# An antibody Fv against an Eisenbacteria RNA-binding protein

The starting design is an antibody Fv that sits across the strands and C-terminal tail of its target, an RNA-binding protein from an Eisenbacteria bacterium.

Target: MRLDLVLNHLCVFKTRSQAGKACDGGRVWVNGEAARASRPVHVGDVIRFRDSLARFEEEIEVLEVPSGPVPKSRAREMFRVLERRRIENPWDE

Starting design: VH: EVQLVESGGGLVQPGGSLRLSCAASGFTLSDYVMHWVRQATGKGLEWVSGITISGEIAYPDSVKGRFTISRENAKNSLYLQMNSLRAGDTAVYYCARQFNSGLPGRKRGDVWGQGTTVTVSS VL: DIQMTQSPSTLSASVGDRVTITCRASQSIDIYLAWYQQKPGKAPKLLIYKASNLESGVPSRFSGSGSGTEFTLTISSLQPDDFATYYCKQNYTPPTFGQGTKVEIK

Folding the sequences together gives this model.
Amino acid sequence: MRLDLVLNHLCVFKTRSQAGKACDGGRVWVNGEAARASRPVHVGDVIRFRDSLARFEEEIEVLEVPSGPVPKSRAREMFRVLERRRIENPWDE
Amino acid sequence: EVQLVESGGGLVQPGGSLRLSCAASGFTLSDYVMHWVRQATGKGLEWVSGITISGEIAYPDSVKGRFTISRENAKNSLYLQMNSLRAGDTAVYYCARQFNSGLPGRKRGDVWGQGTTVTVSS
Amino acid sequence: DIQMTQSPSTLSASVGDRVTITCRASQSIDIYLAWYQQKPGKAPKLLIYKASNLESGVPSRFSGSGSGTEFTLTISSLQPDDFATYYCKQNYTPPTFGQGTKVEIK
Repeated sequence: MRLDLVLNHLCVFKTRSQAGKACDGGRVWVNGEAARASRPVHVGDVIRFRDSLARFEEEIEVLEVPSGPVPKSRAREMFRVLERRRIENPWDE
Repeated sequence: EVQLVESGGGLVQPGGSLRLSCAASGFTLSDYVMHWVRQATGKGLEWVSGITISGEIAYPDSVKGRFTISRENAKNSLYLQMNSLRAGDTAVYYCARQFNSGLPGRKRGDVWGQGTTVTVSS
Repeated sequence: DIQMTQSPSTLSASVGDRVTITCRASQSIDIYLAWYQQKPGKAPKLLIYKASNLESGVPSRFSGSGSGTEFTLTISSLQPDDFATYYCKQNYTPPTFGQGTKVEIK
């Protein structure tokens, strides 16, 4: 399933459009490499992403790939948070 | 093994355009804050553009509207499109990688290229 | 725009001297200041990040201090390799450099 859809179904991004813009803007990495919105996602993939408005970076491991929309409580079981950090100053990282 | 290599400098008339390229090797360019910094002969350093890890872009007033920074993740490259060039844009242009955080999985420390020379002259 | 003003612009010193360079910001930049060394024909080299943190491989005779609007780079005992131009750069907002301080042999 496409990265932008998976990110939306896992409730990482509120909309697929937001997930797609994040990918196009170079704010999503899969297994250490910047990833396109169309990249297939597999169990065990490590996804790192940034939210510039909320000023955080998060890294997750995919435990299950959703086949469609799921409730937020179910989505939380489908990935594991490896790390989450605040971006205190984007110009001095 | 970590390296930045600038290219695309040259001689151009006032009002002309150039595109500078910066090829990164040994690291993923989008993991770092990236900058273009210029220096005219015998003068100080001047920051002319930057892109944050999250993709935020900024310019000083001296180049705003004329210069455009971009990055191309597939080629691990940073670019500076320079339009409406003036004599005052004559300088050596450096590409620089910044990382001050010390976070796991990324190499801390500055990396600078060798610079590429832009000369704007009639 | 945050303006960075270095003083002095030029400094003459002998090997073994204690050298102090100051950098003033036009508004508070918290601790988001870096110091660079540059020798003729070379790219700048980072010495200090976030006001007081020594970059890996930089000799311990270099130190940085300050916060807010006033910052200092100190070389405790000047060595022959330290004759160079020094720049501060604020990273609180999109960066700006100071005008530089040239340290010359005398």

Every structure and outcome here is a computed view of the interface, not a laboratory measurement. Binder residues are marked HC (heavy chain) or LC (light chain) and numbered sequentially along each; unmarked residues are the target's.

In the tail, Trp91 lies against HC Val33, HC His35, HC Thr52, HC Ala58, LC Pro94 and LC Pro95. On the strands, HC Asp31 hydrogen-bonds to Trp29 and forms a salt bridge with Arg48. Each variant is built on, and compared with, the best design so far: the reference.

## Variant 1

Problem: Serine in place of HC Gly50 and valine in place of HC Ile57 alter residues that graze Trp91. Glutamine replaces HC Ile53, which rests on Trp29, Arg50 and Glu93, and arginine replaces HC Leu103, against Arg85. Does recognition improve?

Solution: No, predicted recognition worsens greatly. No reliable pose emerges, so contacts cannot show which swap is responsible.

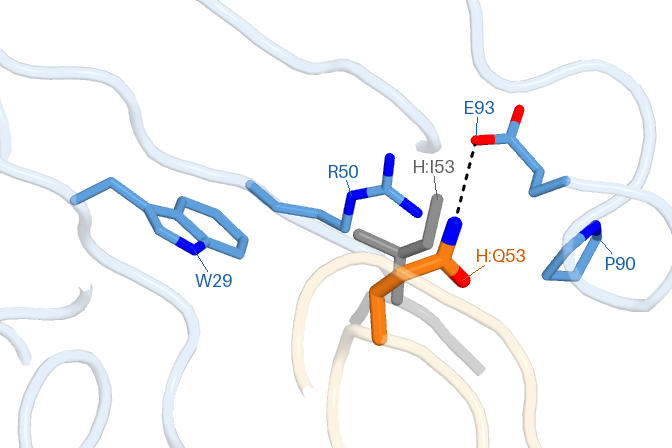
Glutamine (orange) in place of HC Ile53 (gray), with target Trp29, Arg50, Pro90 and Glu93 (blue). Only one of the repeated predictions is pictured each time, with dashes for its possible hydrogen bonds; a bond that most other predictions lack is treated as absent in the text.

## Variant 2

Problem: How would serine in place of LC Pro95, which lies against Trp91, change engagement?

Solution: Modelled engagement is essentially unchanged, and the reference stays. Serine makes no lasting contact, and HC Ser54 loses its hydrogen bond to Arg50. New bonds from HC Ser101 to the Glu93 backbone may compensate.

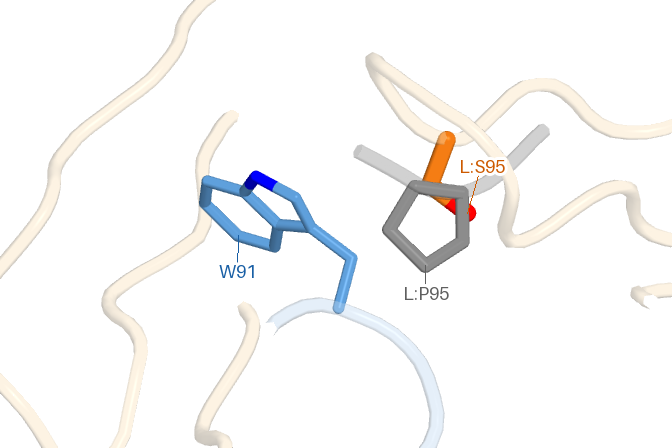
Serine in place of LC Pro95, with target Trp91.

## Variant 3

Problem: Threonine replaces HC Val33 and glycine replaces HC Ala58, both against Trp91. Lysine replaces HC Ser54, hydrogen-bonded to Arg50, and tryptophan replaces LC Tyr32, against Asn89 and Asp92. What verdict describes the predicted effect on binding?

Solution: Decline. The pose is uncertain. Lysine could be repelled by Arg50, but its effect is not isolated.

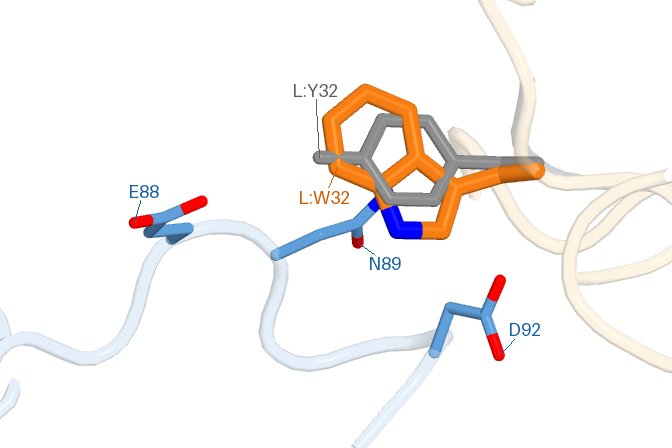
Tryptophan in place of LC Tyr32, overlaid on the reference pose, with target Asn89 and Asp92.

## Variant 4

Problem: Glycine replaces HC Ser54, Arg50's partner, and aspartate replaces LC Asn91, which contacts Asn89 and Asp92. Methionine replaces LC Leu33, which lacks stable contact, and proline replaces LC Thr93, which brushes Trp91. Stronger binder, weaker binder or no change?

Solution: A much weaker binder is predicted, without a dependable pose. Aspartate beside acidic Asp92 is one possible cause among several.

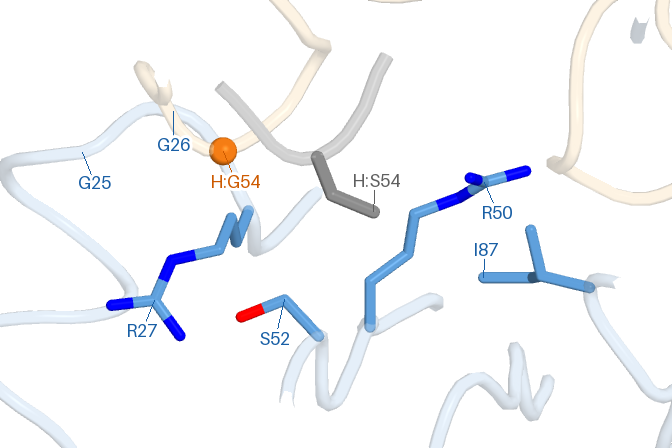
Glycine in place of HC Ser54, overlaid on the reference pose, with target Arg27, Arg50 and Ser52.

## Variant 5

Problem: Serine replaces HC Gly50 and valine replaces LC Thr93, both grazing Trp91. Histidines replace LC Tyr32, against Asn89 and Asp92, and LC Tyr92, just touching Asn89. Would binding get stronger?

Solution: No, it is expected to weaken sharply, and no trustworthy pose explains why. Variant 1 shares the HC Gly50 swap, but neither tests it alone.

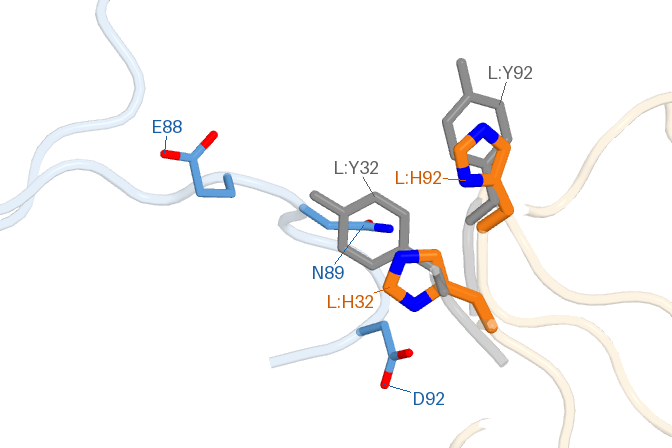
Histidines in place of LC Tyr32 and LC Tyr92, with target Glu88, Asn89 and Asp92.

## Variant 6

Problem: Does arginine in place of HC Gly102, which has no persistent target contact, improve recognition?

Solution: Yes, predicted recognition improves, and this becomes the reference. The arginine lies against Arg85 despite their like charges, and both it and HC Ser101 gain backbone hydrogen bonds with Glu93. HC Arg106 also no longer sits close to Arg50. Replacing flexible glycine may settle the loop against the target's tail.

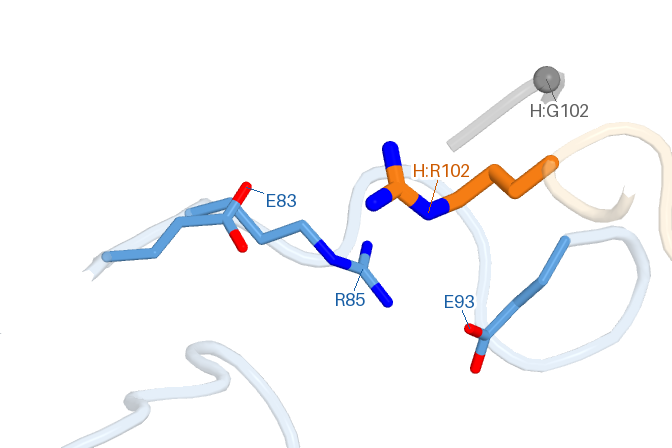
Arginine in place of HC Gly102, with target Glu83, Arg85 and Glu93.

## Variant 7

Problem: Isoleucine replaces HC Ser30, which skims Gly26, Trp29 and Ala34, and alanine replaces HC Ser54, which contacts Arg27 and Arg50. Lysine replaces HC Arg102, touching Arg85 and Glu93, and tryptophan replaces LC Tyr32, against Asn89 and Asp92. How does engagement change?

Solution: Computed engagement weakens greatly, leaving no reliable pose. Alanine lacks the hydroxyl to bond with Arg50, though any of these swaps could contribute.

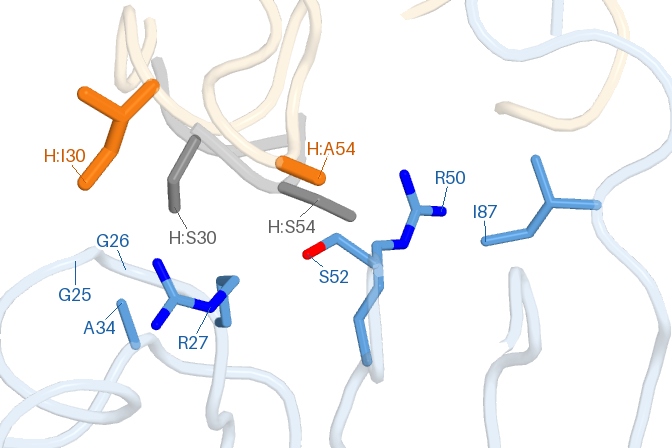
Alanine in place of HC Ser54 and isoleucine in place of HC Ser30, with target Gly26, Arg27, Ala34 and Arg50.

## Variant 8

Problem: What is the predicted binding consequence of phenylalanine in place of LC Tyr32, which rests on Asn89 and Asp92?

Solution: None. Phenylalanine keeps both contacts, suggesting that tyrosine's hydroxyl adds little. The swap is not kept.

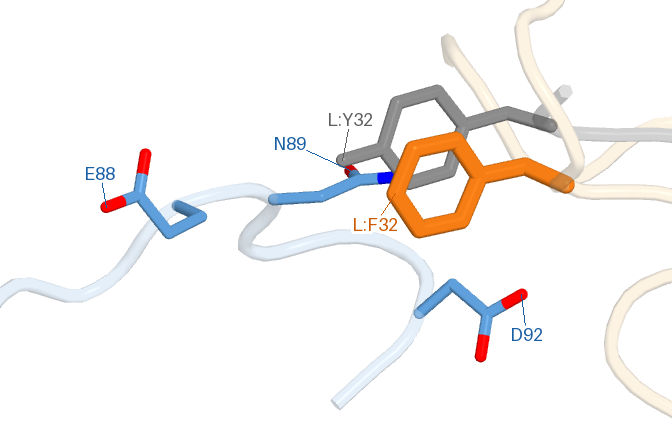
Phenylalanine in place of LC Tyr32, with target Glu88, Asn89 and Asp92.

## Variant 9

Problem: Where does proline in place of LC Tyr92, which brushes Asn89, belong: stronger binder, weaker binder or no change?

Solution: A far weaker binder, by prediction. The pose moves and proline's backbone bonds to Arg55, but HC Asp31 loses its bond to Trp29 and HC Ile53 leaves Trp29 and Arg50. Proline's rigid ring may reshape the loop, at a cost that new heavy-chain contacts with the tail do not repay.

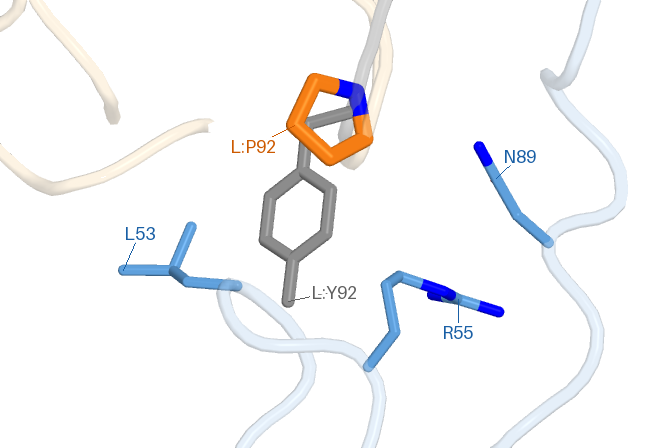
Proline in place of LC Tyr92, with the reference overlaid on the variant's pose, beside target Leu53, Arg55 and Asn89.

## Variant 10

Problem: Glutamines replace HC Thr28 and HC Lys107, neither in stable contact. Asparagine replaces HC Ser30, which skims Gly26, Trp29 and Ala34, and serine replaces LC Tyr32, against Asn89 and Asp92. Would binding get stronger?

Solution: Yes, predicted binding strengthens, and all four swaps enter the reference. HC Gln28 hydrogen-bonds to the backbone of Gly32 and Ala34. HC Asn30 bonds to the Gly26 backbone and rests on Trp29. LC Ser32 bonds to Asp92 as LC Asn91 loses its own bond there, while HC Gln107 finds no steady partner. Neutral polar groups plausibly suit the exposed backbone and carboxylate, but no single swap can take the credit.

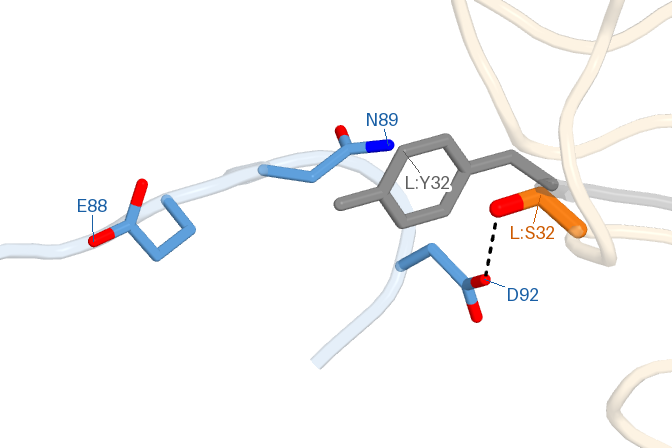
Serine in place of LC Tyr32, with target Glu88, Asn89 and Asp92.

## Variant 11

Problem: Does glutamine in place of LC Asn91, which lies against Asp92, improve recognition?

Solution: No, modelled recognition is about the same, and the reference stands. The longer amide hydrogen-bonds to Asp92, and HC Arg102 gains a salt bridge with Glu83. These bonds may merely offset lost interactions with water.

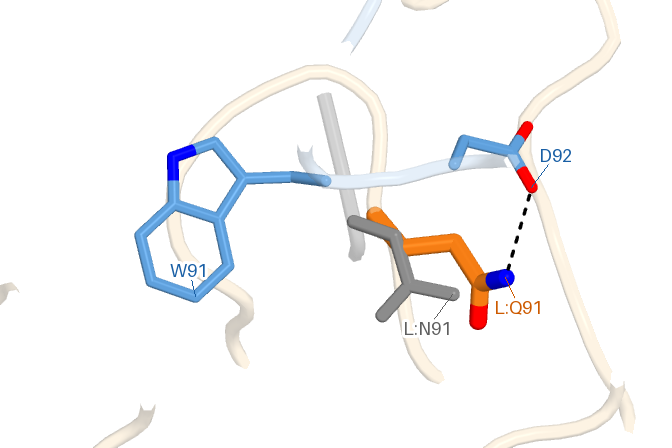
Glutamine in place of LC Asn91, with target Trp91 and Asp92.

## Variant 12

Problem: Serine replaces HC Asn30, which contacts Gly26 and Trp29, and arginine replaces HC Asn100, now only grazing Glu93. Isoleucine replaces HC Val33 and glycine replaces LC Pro94, both against Trp91. How does engagement change?

Solution: Predicted engagement weakens greatly. HC Ile33 still meets Trp91, but LC Gly94 hardly does, and HC Ser30 touches Gly26 without bonding. HC Arg100 sits near Arg48, Arg50 and Arg85. Repulsion and lost contacts probably combine.

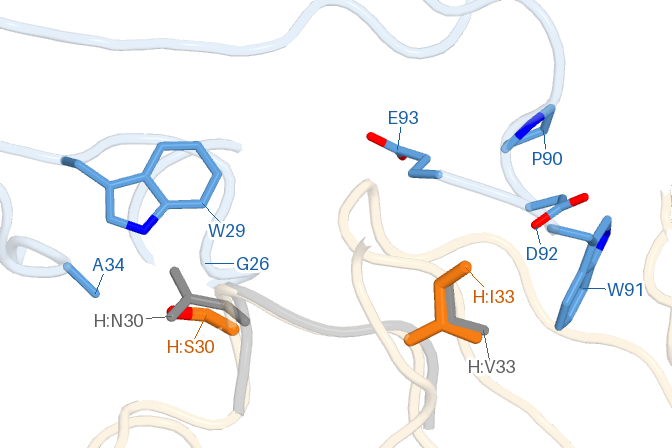
Serine in place of HC Asn30 and isoleucine in place of HC Val33, with target Gly26, Trp29 and Trp91.

## Variant 13

Problem: Tryptophan replaces HC Gln28, bonded to Gly32 and Ala34, and phenylalanine replaces HC Asn30, on Gly26 and Trp29. Asparagine replaces HC Ile51, grazing Trp91, and tyrosine replaces HC Ile53, against Trp29, Arg50 and Glu93. What verdict describes the predicted binding consequence?

Solution: Decline. In an altered pose, HC Trp28 and HC Phe30 meet Lys21, HC Tyr53 bonds to Arg50 and Glu93, and HC Asn51 still grazes Trp91. HC Asp31 trades Trp29 and Arg48 for Arg27. The bulky rings may displace the polar network.

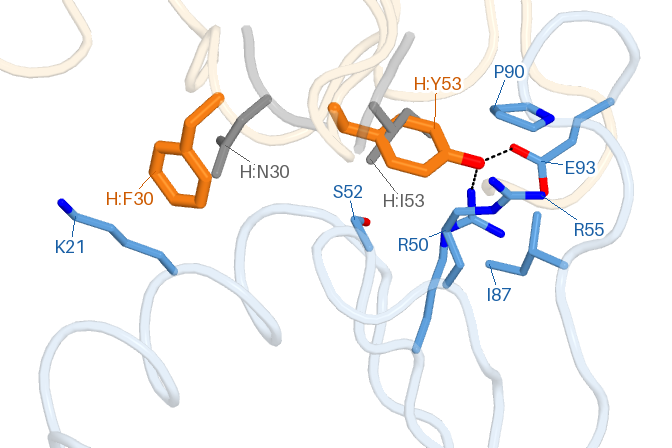
Tyrosine in place of HC Ile53 and phenylalanine in place of HC Asn30, with the reference overlaid on the variant's pose, beside target Lys21, Arg50 and Glu93.

## Variant 14

Problem: Consider arginine in place of HC Gln28, which bonds to the backbone of Gly32 and Ala34. Stronger binder, weaker binder or no change?

Solution: A weaker binder is predicted. Arginine holds no stable contact, so this lone swap suggests that glutamine's hydrogen bonds matter.

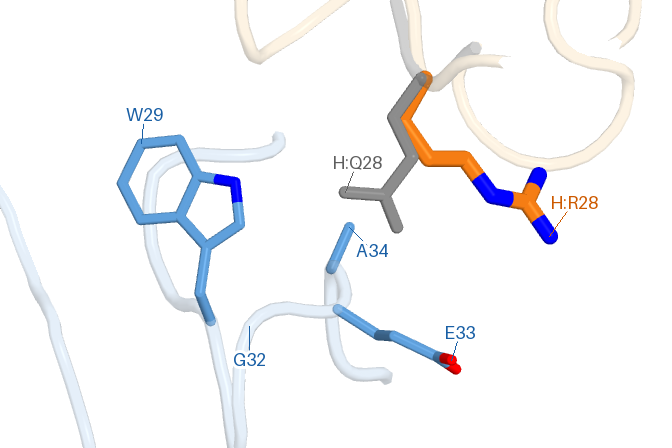
Arginine in place of HC Gln28, with target Trp29, Gly32, Glu33 and Ala34.

## Variant 15

Problem: With arginine in place of LC Ser32, which touches and hydrogen-bonds to Asp92, would binding get stronger?

Solution: No, computed binding weakens sharply. Arginine forms a salt bridge with Asp92, but the binder moves, and HC Gln28 and HC Asn30 lose their bonds to the target's backbone. Accommodating the long charge pair may pull the distant heavy-chain loop out of position.

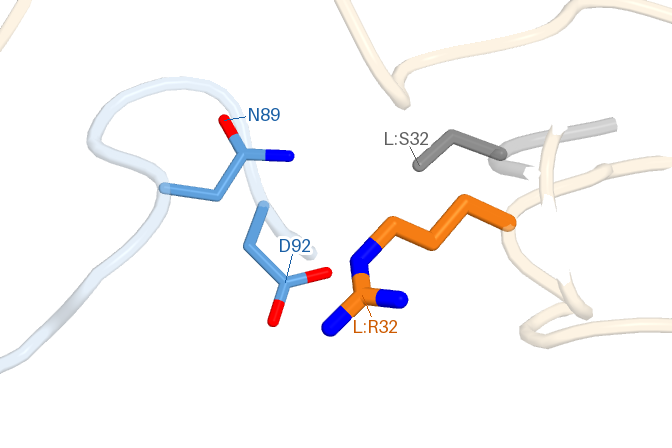
Arginine in place of LC Ser32, with target Asn89 and Asp92.

## What the target wants

The best design is variant 10, carrying HC Gln28, HC Asn30, HC Arg102, HC Gln107 and LC Ser32. It is predicted to bind far better than the start, with moderate confidence in its interface.

Final design: VH: EVQLVESGGGLVQPGGSLRLSCAASGFQLNDYVMHWVRQATGKGLEWVSGITISGEIAYPDSVKGRFTISRENAKNSLYLQMNSLRAGDTAVYYCARQFNSRLPGRQRGDVWGQGTTVTVSS VL: DIQMTQSPSTLSASVGDRVTITCRASQSIDISLAWYQQKPGKAPKLLIYKASNLESGVPSRFSGSGSGTEFTLTISSLQPDDFATYYCKQNYTPPTFGQGTKVEIK

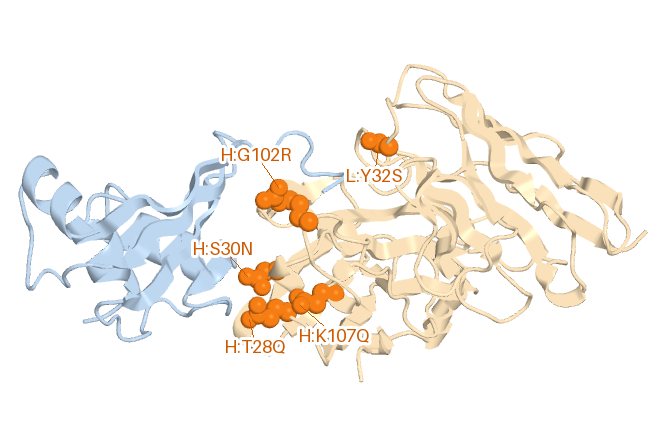
The final complex, with the target pale blue, the binder pale orange and side chains that differ from the start as orange spheres.

The predictions favor a binder that holds both the tail and the strands. Around Trp91, they retain compact side chains and rings: HC Val33, HC His35, HC Thr52, HC Ala58 and LC Pro94, while LC Pro95 tolerates serine. Asp92 suits small, polar LC Ser32 and positive LC Lys50. Arginine is favored over glycine at HC 102, beside the backbone bonds between HC Ser101 and Glu93.

Across the strands and adjoining loops, they favor amides at HC 28 and HC 30 for the target's backbone, acidic HC Asp31 for Trp29 and Arg48, hydrophobic HC Ile53 on Trp29, and the HC Ser54 hydroxyl for Arg50.

They disfavor proline at LC 92 and arginine at HC 28 or LC 32. Less certainly, since these swaps come in groups, they disfavor bulky aromatics at HC 28 and HC 30 and positive charge at HC 100, facing the target's arginine cluster.